Cellular retinoic acid-binding protein 1 is a small cytoplasmic protein that carries retinoic acid. The site considered here combines a helical stretch with neighbouring loops, and the binder is a helical miniprotein of 68 residues.

Target sequence: MVEQFVGTWKLTASDNFDEYMKAIGVGFATRQMGNMAKPNLVFSVTDGVISMKAQSTFKTTEISFKLNEEFDETTADDRKTKTTFTFENGKLVQKQTWDGKTTILEREIQDGKLVAKCTMDDIVAVRTYEKEA

Starting binder sequence: SEEERFRYELATLMSILRILQAGNATQEVLNFLYRTKRRIAEKLPDNEWLHEFADELIKITKAMIARQ

In silico complex, binder last:
């Protein structure tokens, strides 16, 4: 099931991402870099450990995790979060909590494309990726 | 005016961001950022926001140079 995410995915569309970054507390300068970034997502799975790498001209980040096991994450925008990934109804769901706040990032395959839905309070951003390899 | 100075420095930093987006992080870009930061501190001393923007670009430029 999570194997469907394995591979390299190229960002091809982004909607409402500036508002999402504002909602999670990202400052102006960092948001400009985030709006210009066109990251690739690289997923791999080995012995139940999922690796997710985000690659852009500005920065590369990588996290490794197991489903249903909370871990400490330092995000690309330097938040220190408690993070748990779950897999439900074909969706890879990432929950991040920090400073009493919560954001949810849901990733699923729609018509062969990876669709990432980022939600903070009532703000929703959608970022779409296409398989490269 | 102070507003005109602010607009000029913001445009300068945005131009650097575009150079970095293209992958062109060089020592010349870094030196230019340090000069821009000094000018902001001199001419716009109360504008913490511009100073922070320049600092972010310096950090990113250094990281990109180190990666090459």

The target's helical stretch presents Phe28, Ala29, Thr30, Gln32, Met33 and Met36, while loops supply Gly27, Ala37, Thr57 and Phe58. The binder faces them with helices 1 and 3. All structures and outcomes here are computed, not measured, so real binding may differ. Each candidate is compared with the template, the best design so far, and its mutations are carried forward only if it improves on that template.

## Candidate 1: L17K + E56D

L17K + E56D gives a predicted loss. In the template, binder Leu17 rests against target Gln32, Met36 and Phe58, while binder Glu56 touches Ala29 and Met33 and hydrogen bonds to Thr30. The candidate cannot be placed reliably on the target. A charge in a greasy patch or a shorter reach toward Thr30 could be responsible.

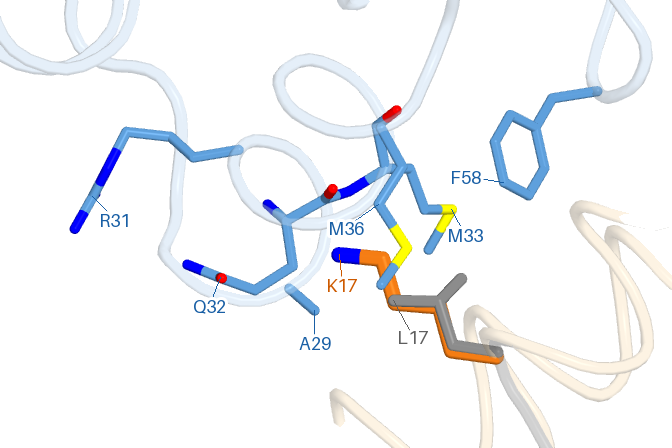
L17K, overlaid on the template's pose near target Gln32, Met36 and Phe58, with the old side chain gray, the new one orange and target residues blue. Throughout, dashed lines are the polar contacts of just the one model drawn; the text goes by what most predictions agree on, which may be fewer bonds.

## Candidate 2: L17V + E56L

With L17V + E56L, the modelled interaction gets weaker. Valine is shorter than leucine, and leucine cannot make the glutamate's hydrogen bonds to target Thr30. No dependable pose emerges, so the new contacts are unknown.

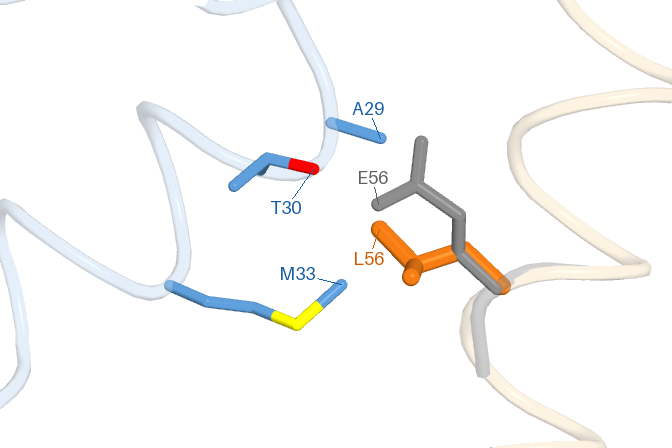
E56L, overlaid on the template's pose beside target Ala29, Thr30 and Met33.

## Candidate 3: L17F + E56N + I60V

L17F + E56N + I60V is predicted to be neutral. It enlarges binder residue 17, removes the charge at 56 and trims Ile60, which lies against target Met33 and Phe58. The placement is uncertain, and the mutations may be individually harmless or may offset one another.

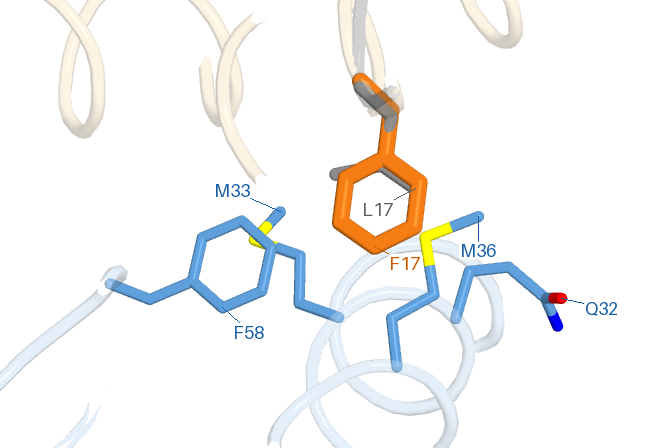
L17F, overlaid on the template's pose among target Gln32, Met33, Met36 and Phe58.

## Candidate 4: G23H

G23H is predicted to be deleterious. Binder Gly23 sits in a loop, just grazing target Thr57, and the histidine variant has no trustworthy pose. Glycine allows backbone shapes that other residues resist, so histidine may strain the loop or crowd the target.

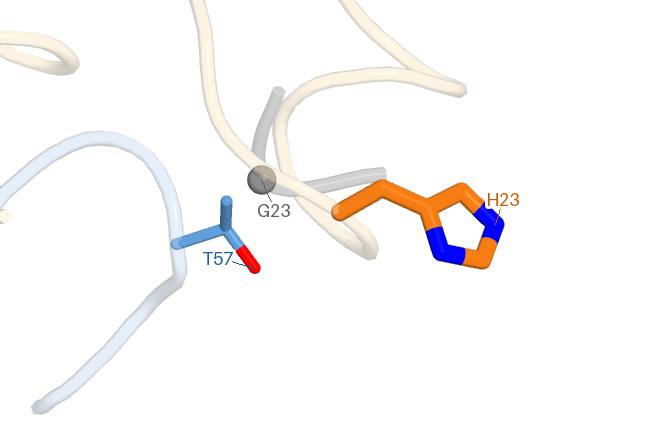
G23H, overlaid on the template's pose next to target Thr57.

## Candidate 5: W49Y

W49Y brings a predicted gain and enters the template. On binder helix 3, Trp49 lies against target Phe28, whereas the smaller tyrosine only brushes it. Farther along that helix, binder Met64 gains contact with target Phe58. Less bulk at 49 may let the whole helix settle more comfortably.

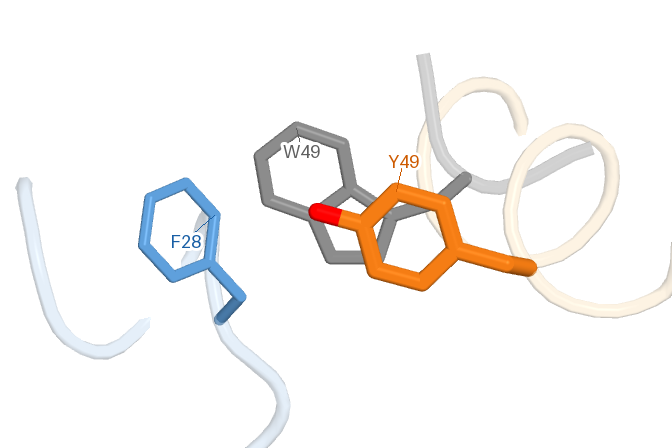
W49Y beside target Phe28.

## Candidate 6: K59Q + M64V

A large predicted loss follows from K59Q + M64V. In the template, binder Lys59 forms a salt bridge with target Asp78, and binder Met64 meets Phe58. Glutamine lacks the charge for that bridge, and valine is shorter than methionine and less favorable in a helix. Either could matter, but the candidate has no reliable pose to inspect.

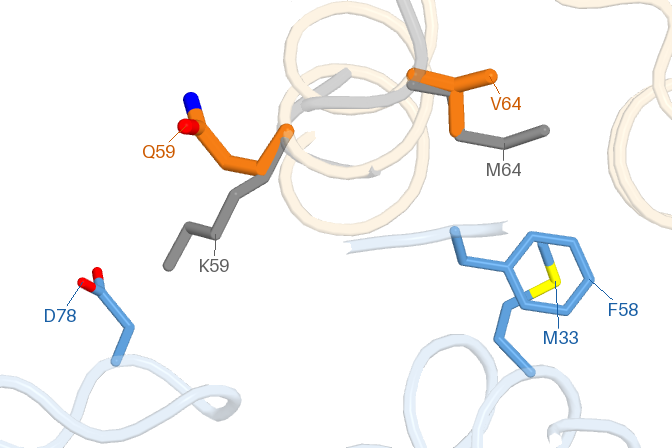
M64V and K59Q with target Met33, Phe58 and Asp78.

## Candidate 7: L17V + E56L

On the current template, L17V + E56L makes the modelled interaction stronger, and both mutations are kept. Binder residue 17 shifts from target Gln32 and Met33 to Met33 and Met36. Binder Leu56 gives up the glutamate's hydrogen bonds to Phe28 and Thr30 and lies on nonpolar Ala29 and Met33. Binder Leu20 and Leu57 also gain packing, and Gln21 hydrogen bonds to the backbone of target Met36.

The same pair gives a predicted loss in candidate 2, and the only difference is Tyr49 in place of Trp49. A mutation's effect can depend on the sequence around it.

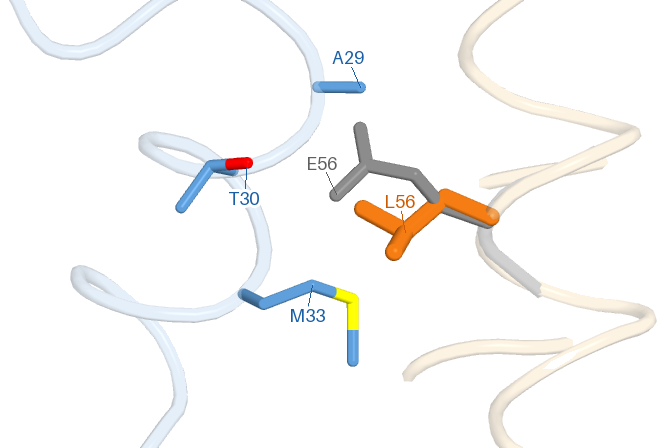
E56L near target Ala29, Thr30 and Met33, with the earlier binder overlaid on the new pose.

## Candidate 8: L57F

L57F weakens the modelled interaction. Binder residue 57 contacts target Met33 as either leucine or phenylalanine, but binder Val17 now loses its own contact with that methionine. The ring may be too bulky for this shared space, and a new hydrogen bond from binder Gln21 to target Thr57 does not compensate.

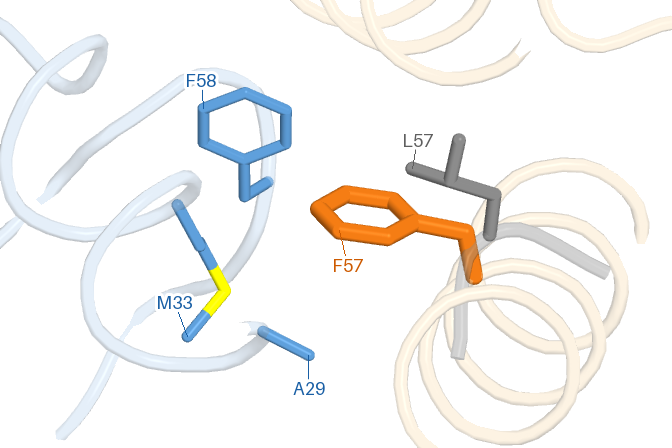
L57F with target Ala29, Met33 and Phe58.

## Candidate 9: L10M + L44N + Y49D

L10M + L44N + Y49D is predicted to be beneficial and becomes the template. Binder residues 10 and 49 touch target Phe28 before and after, while loop residue 44 has no lasting contact in either form. The contacts do not explain the gain, though they show that position 49 can meet Phe28 without an aromatic ring.

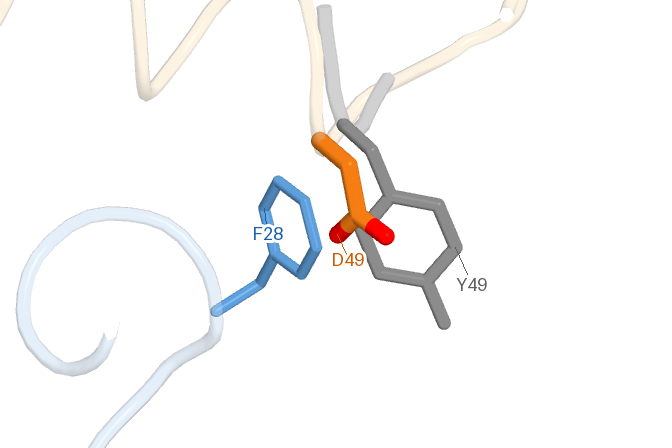
Y49D beside target Phe28.

## Candidate 10: H51Q + E52H

H51Q + E52H results in a predicted loss. Binder residue 51 stays off the interface, and His52 leans on target Ala29, which the glutamate only skims. More contact is therefore no guarantee of improvement. Altered charge or helix stability might be the cause.

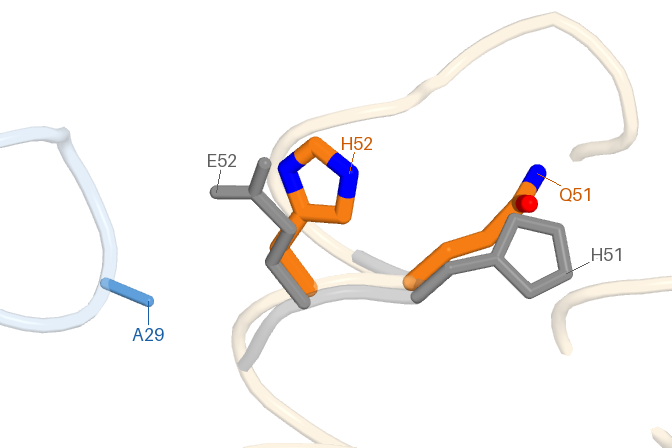
E52H and H51Q with target Ala29.

## Candidate 11: V17L + F53M + M64F

The modelled interaction gets weaker with V17L + F53M + M64F. Binder Leu17 reaches target Gln32 and Phe58 but leaves Met33. Binder Met53 keeps the phenylalanine's partners, Ala29 and Gln32, and binder Phe64 settles against Thr57. Among other shifts, binder Leu57 also loses target Met33. Poorer coverage of that methionine is a plausible cause, though no single mutation can be blamed.

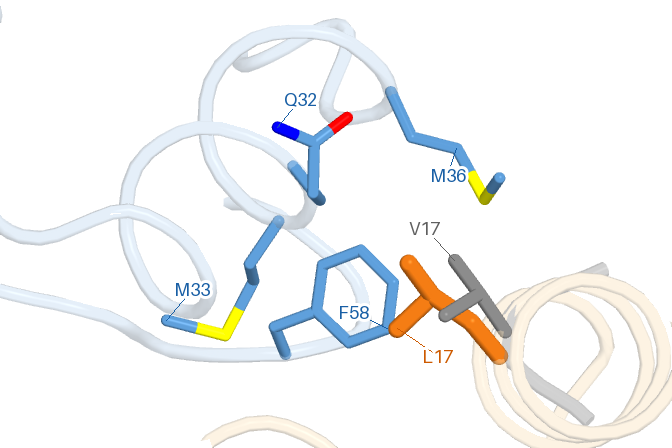
V17L among target Gln32, Met33, Met36 and Phe58.

## Candidate 12: E52L + L57Y

E52L + L57Y is predicted to be strongly deleterious. In the template, binder Glu52 lightly touches target Ala29 and binder Leu57 sits against Met33, but the candidate finds no convincing placement. Together with L57F, this suggests that rings fit poorly at 57, although losing Glu52 may also contribute.

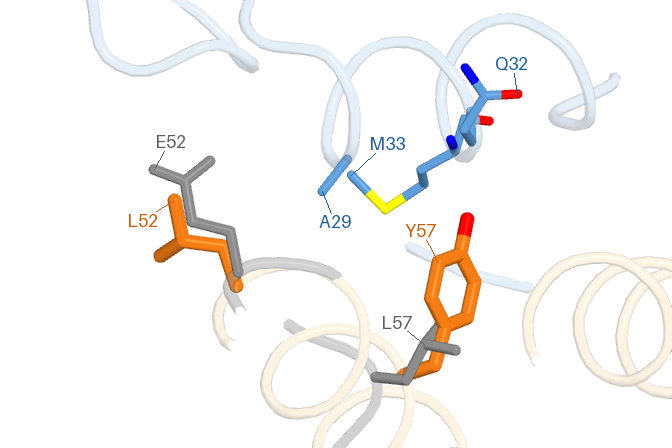
L57Y and E52L with target Ala29, Gln32 and Met33.

## Candidate 13: N47D + M64T

N47D + M64T produces a large predicted loss. Binder loop residue 47 has no persistent target contact either way, and Thr64 loses the methionine's faint touch on target Thr57 and Phe58. Binder Leu20 and Arg67 also let go of that target loop, despite some added packing elsewhere. Threonine may disturb helix 3, or the new charge at 47 may alter the loop before it.

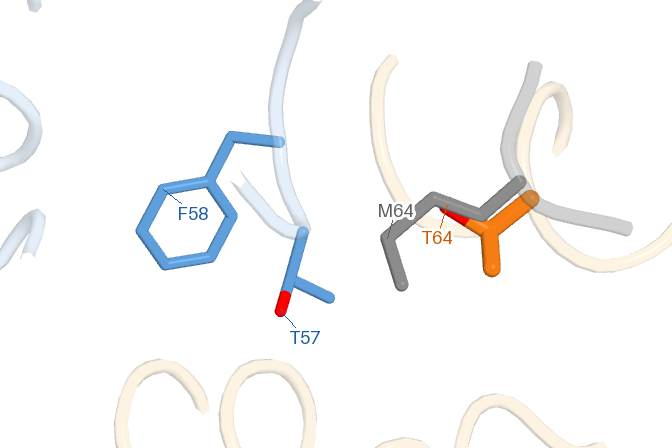
M64T near target Thr57 and Phe58.

## Candidate 14: M14R + D49E

M14R + D49E yields a predicted gain, and both mutations join the template. Binder Arg14 preserves the methionine's packing against target Met36 and adds a hydrogen bond to Gln32. Arginine suits such a mixed surface because it has a hydrocarbon stem and a polar tip. Binder Glu49 stays on target Phe28, now joined by binder Phe53. The contributions of the two mutations cannot be separated.

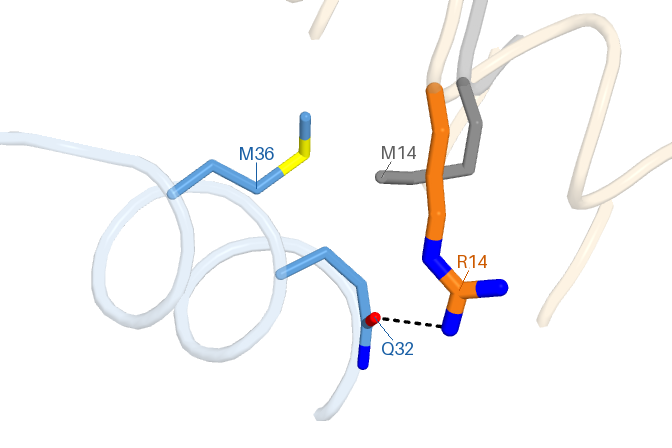
M14R with target Gln32 and Met36.

## Candidate 15: F6K + Q21F + L57I

F6K + Q21F + L57I leaves the modelled interaction about the same, so the template stays. Binder Phe21 trades the glutamine's hydrogen bond to the target Met36 backbone for packing against Met36 and Ala37, while still touching Phe58. Binder Lys6 loses a marginal contact with Phe28, and binder Ile57 comes away from Met33. These changes may cancel out.

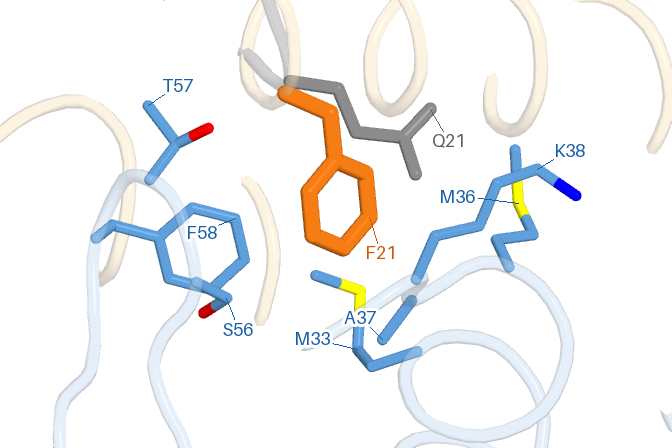
Q21F with target residues including Met36, Ala37, Thr57 and Phe58.

## Candidate 16: M64A

M64A is predicted to be neutral and is not retained. Binder Met64 only grazes target Thr57 in this template, and alanine makes no lasting contact. Hydrogen bonds from binder Gln21 and Arg67 to Thr57 also disappear without evident cost. The losses in candidates 6 and 13 may therefore reflect beta-branching at 64 or the accompanying mutations more than the missing methionine, although the templates differ.

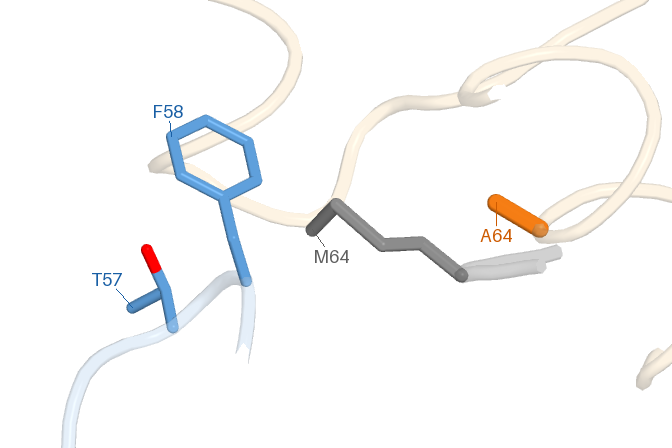
M64A near target Thr57 and Phe58.

## Candidate 17: E52I + L56Y + R67Y

With E52I + L56Y + R67Y, the modelled interaction gets much weaker. Binder Ile52 cannot make the glutamate's hydrogen bonds to the backbone of target Phe28 and Ala29. The pose also changes: binder residue 56 moves from Ala29 to Met36 and Phe58, and residue 67 from Thr57 to Phe28. Lost polar anchoring and added bulk may together disfavor the original arrangement.

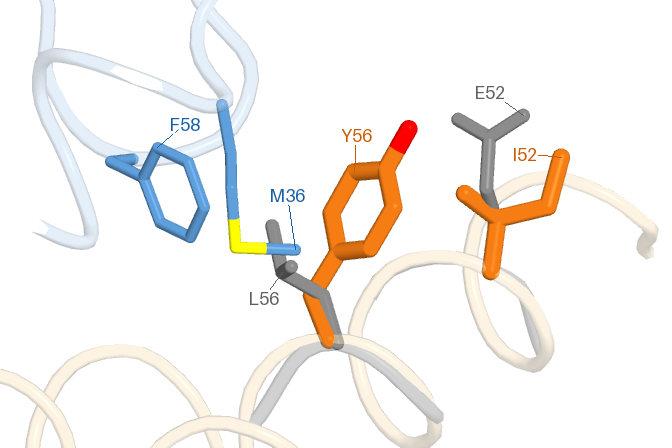
L56Y and E52I with target Met36 and Phe58, with the earlier binder overlaid on the new pose.

## Candidate 18: F6H + F53Y

F6H + F53Y is predicted to be deleterious. Binder His6 loses a slight touch on target Phe28, while binder Tyr53 keeps the phenylalanine's contacts with Phe28 and Gln32. Binder Arg14, however, no longer hydrogen bonds to Gln32. The added hydroxyl may disturb that region, though an effect of F6H cannot be excluded.

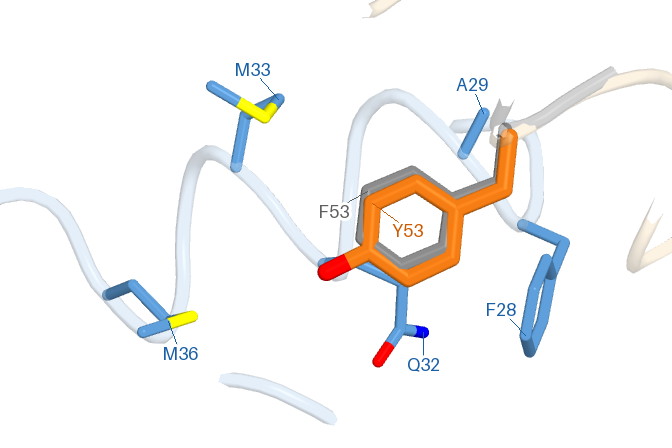
F53Y among target Phe28, Ala29, Gln32, Met33 and Met36.

## What the target wants from a binder

The best design overall is candidate 14, a large predicted gain over the start with a confidently modelled interface. Relative to the start, it carries L10M + M14R + L17V + L44N + W49E + E56L.

Final binder sequence: SEEERFRYEMATLRSIVRILQAGNATQEVLNFLYRTKRRIAEKNPDNEELHEFADLLIKITKAMIARQ

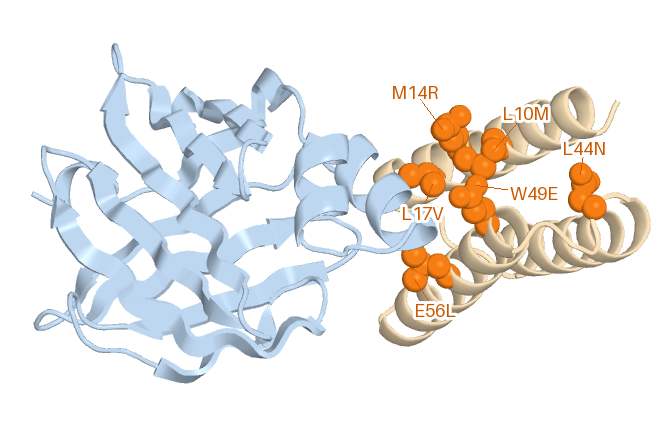
The final complex, with the target pale blue, the binder pale orange and side chains that differ from the start as orange spheres.

The predictions favor a nonpolar center built from moderately sized side chains. Binder Val17, Leu57 and Ile60 gather around target Met33, with Val17 also reaching Met36 and Phe58. Binder Leu56 covers target Ala29, and binder Met10 and Phe53 meet Phe28 and Gln32. Position 49, also beside Phe28, does better with tyrosine than tryptophan and accepts acidic residues.

Around this center, the favored design has long polar side chains. Binder Arg14 hydrogen bonds to target Gln32, and binder Glu52 to the backbone of Phe28 and Ala29. Every candidate replacing Glu52 shows a predicted loss, though each carries other mutations too. The hydrogen bonds from binder Gln21 and Arg67 appear more dispensable.

The predictions argue against aromatic rings at binder position 57 and histidine in place of Gly23. More tentatively, since these come with other mutations, they disfavor lysine at 17, tyrosine at 53 or 56, and valine or threonine at 64.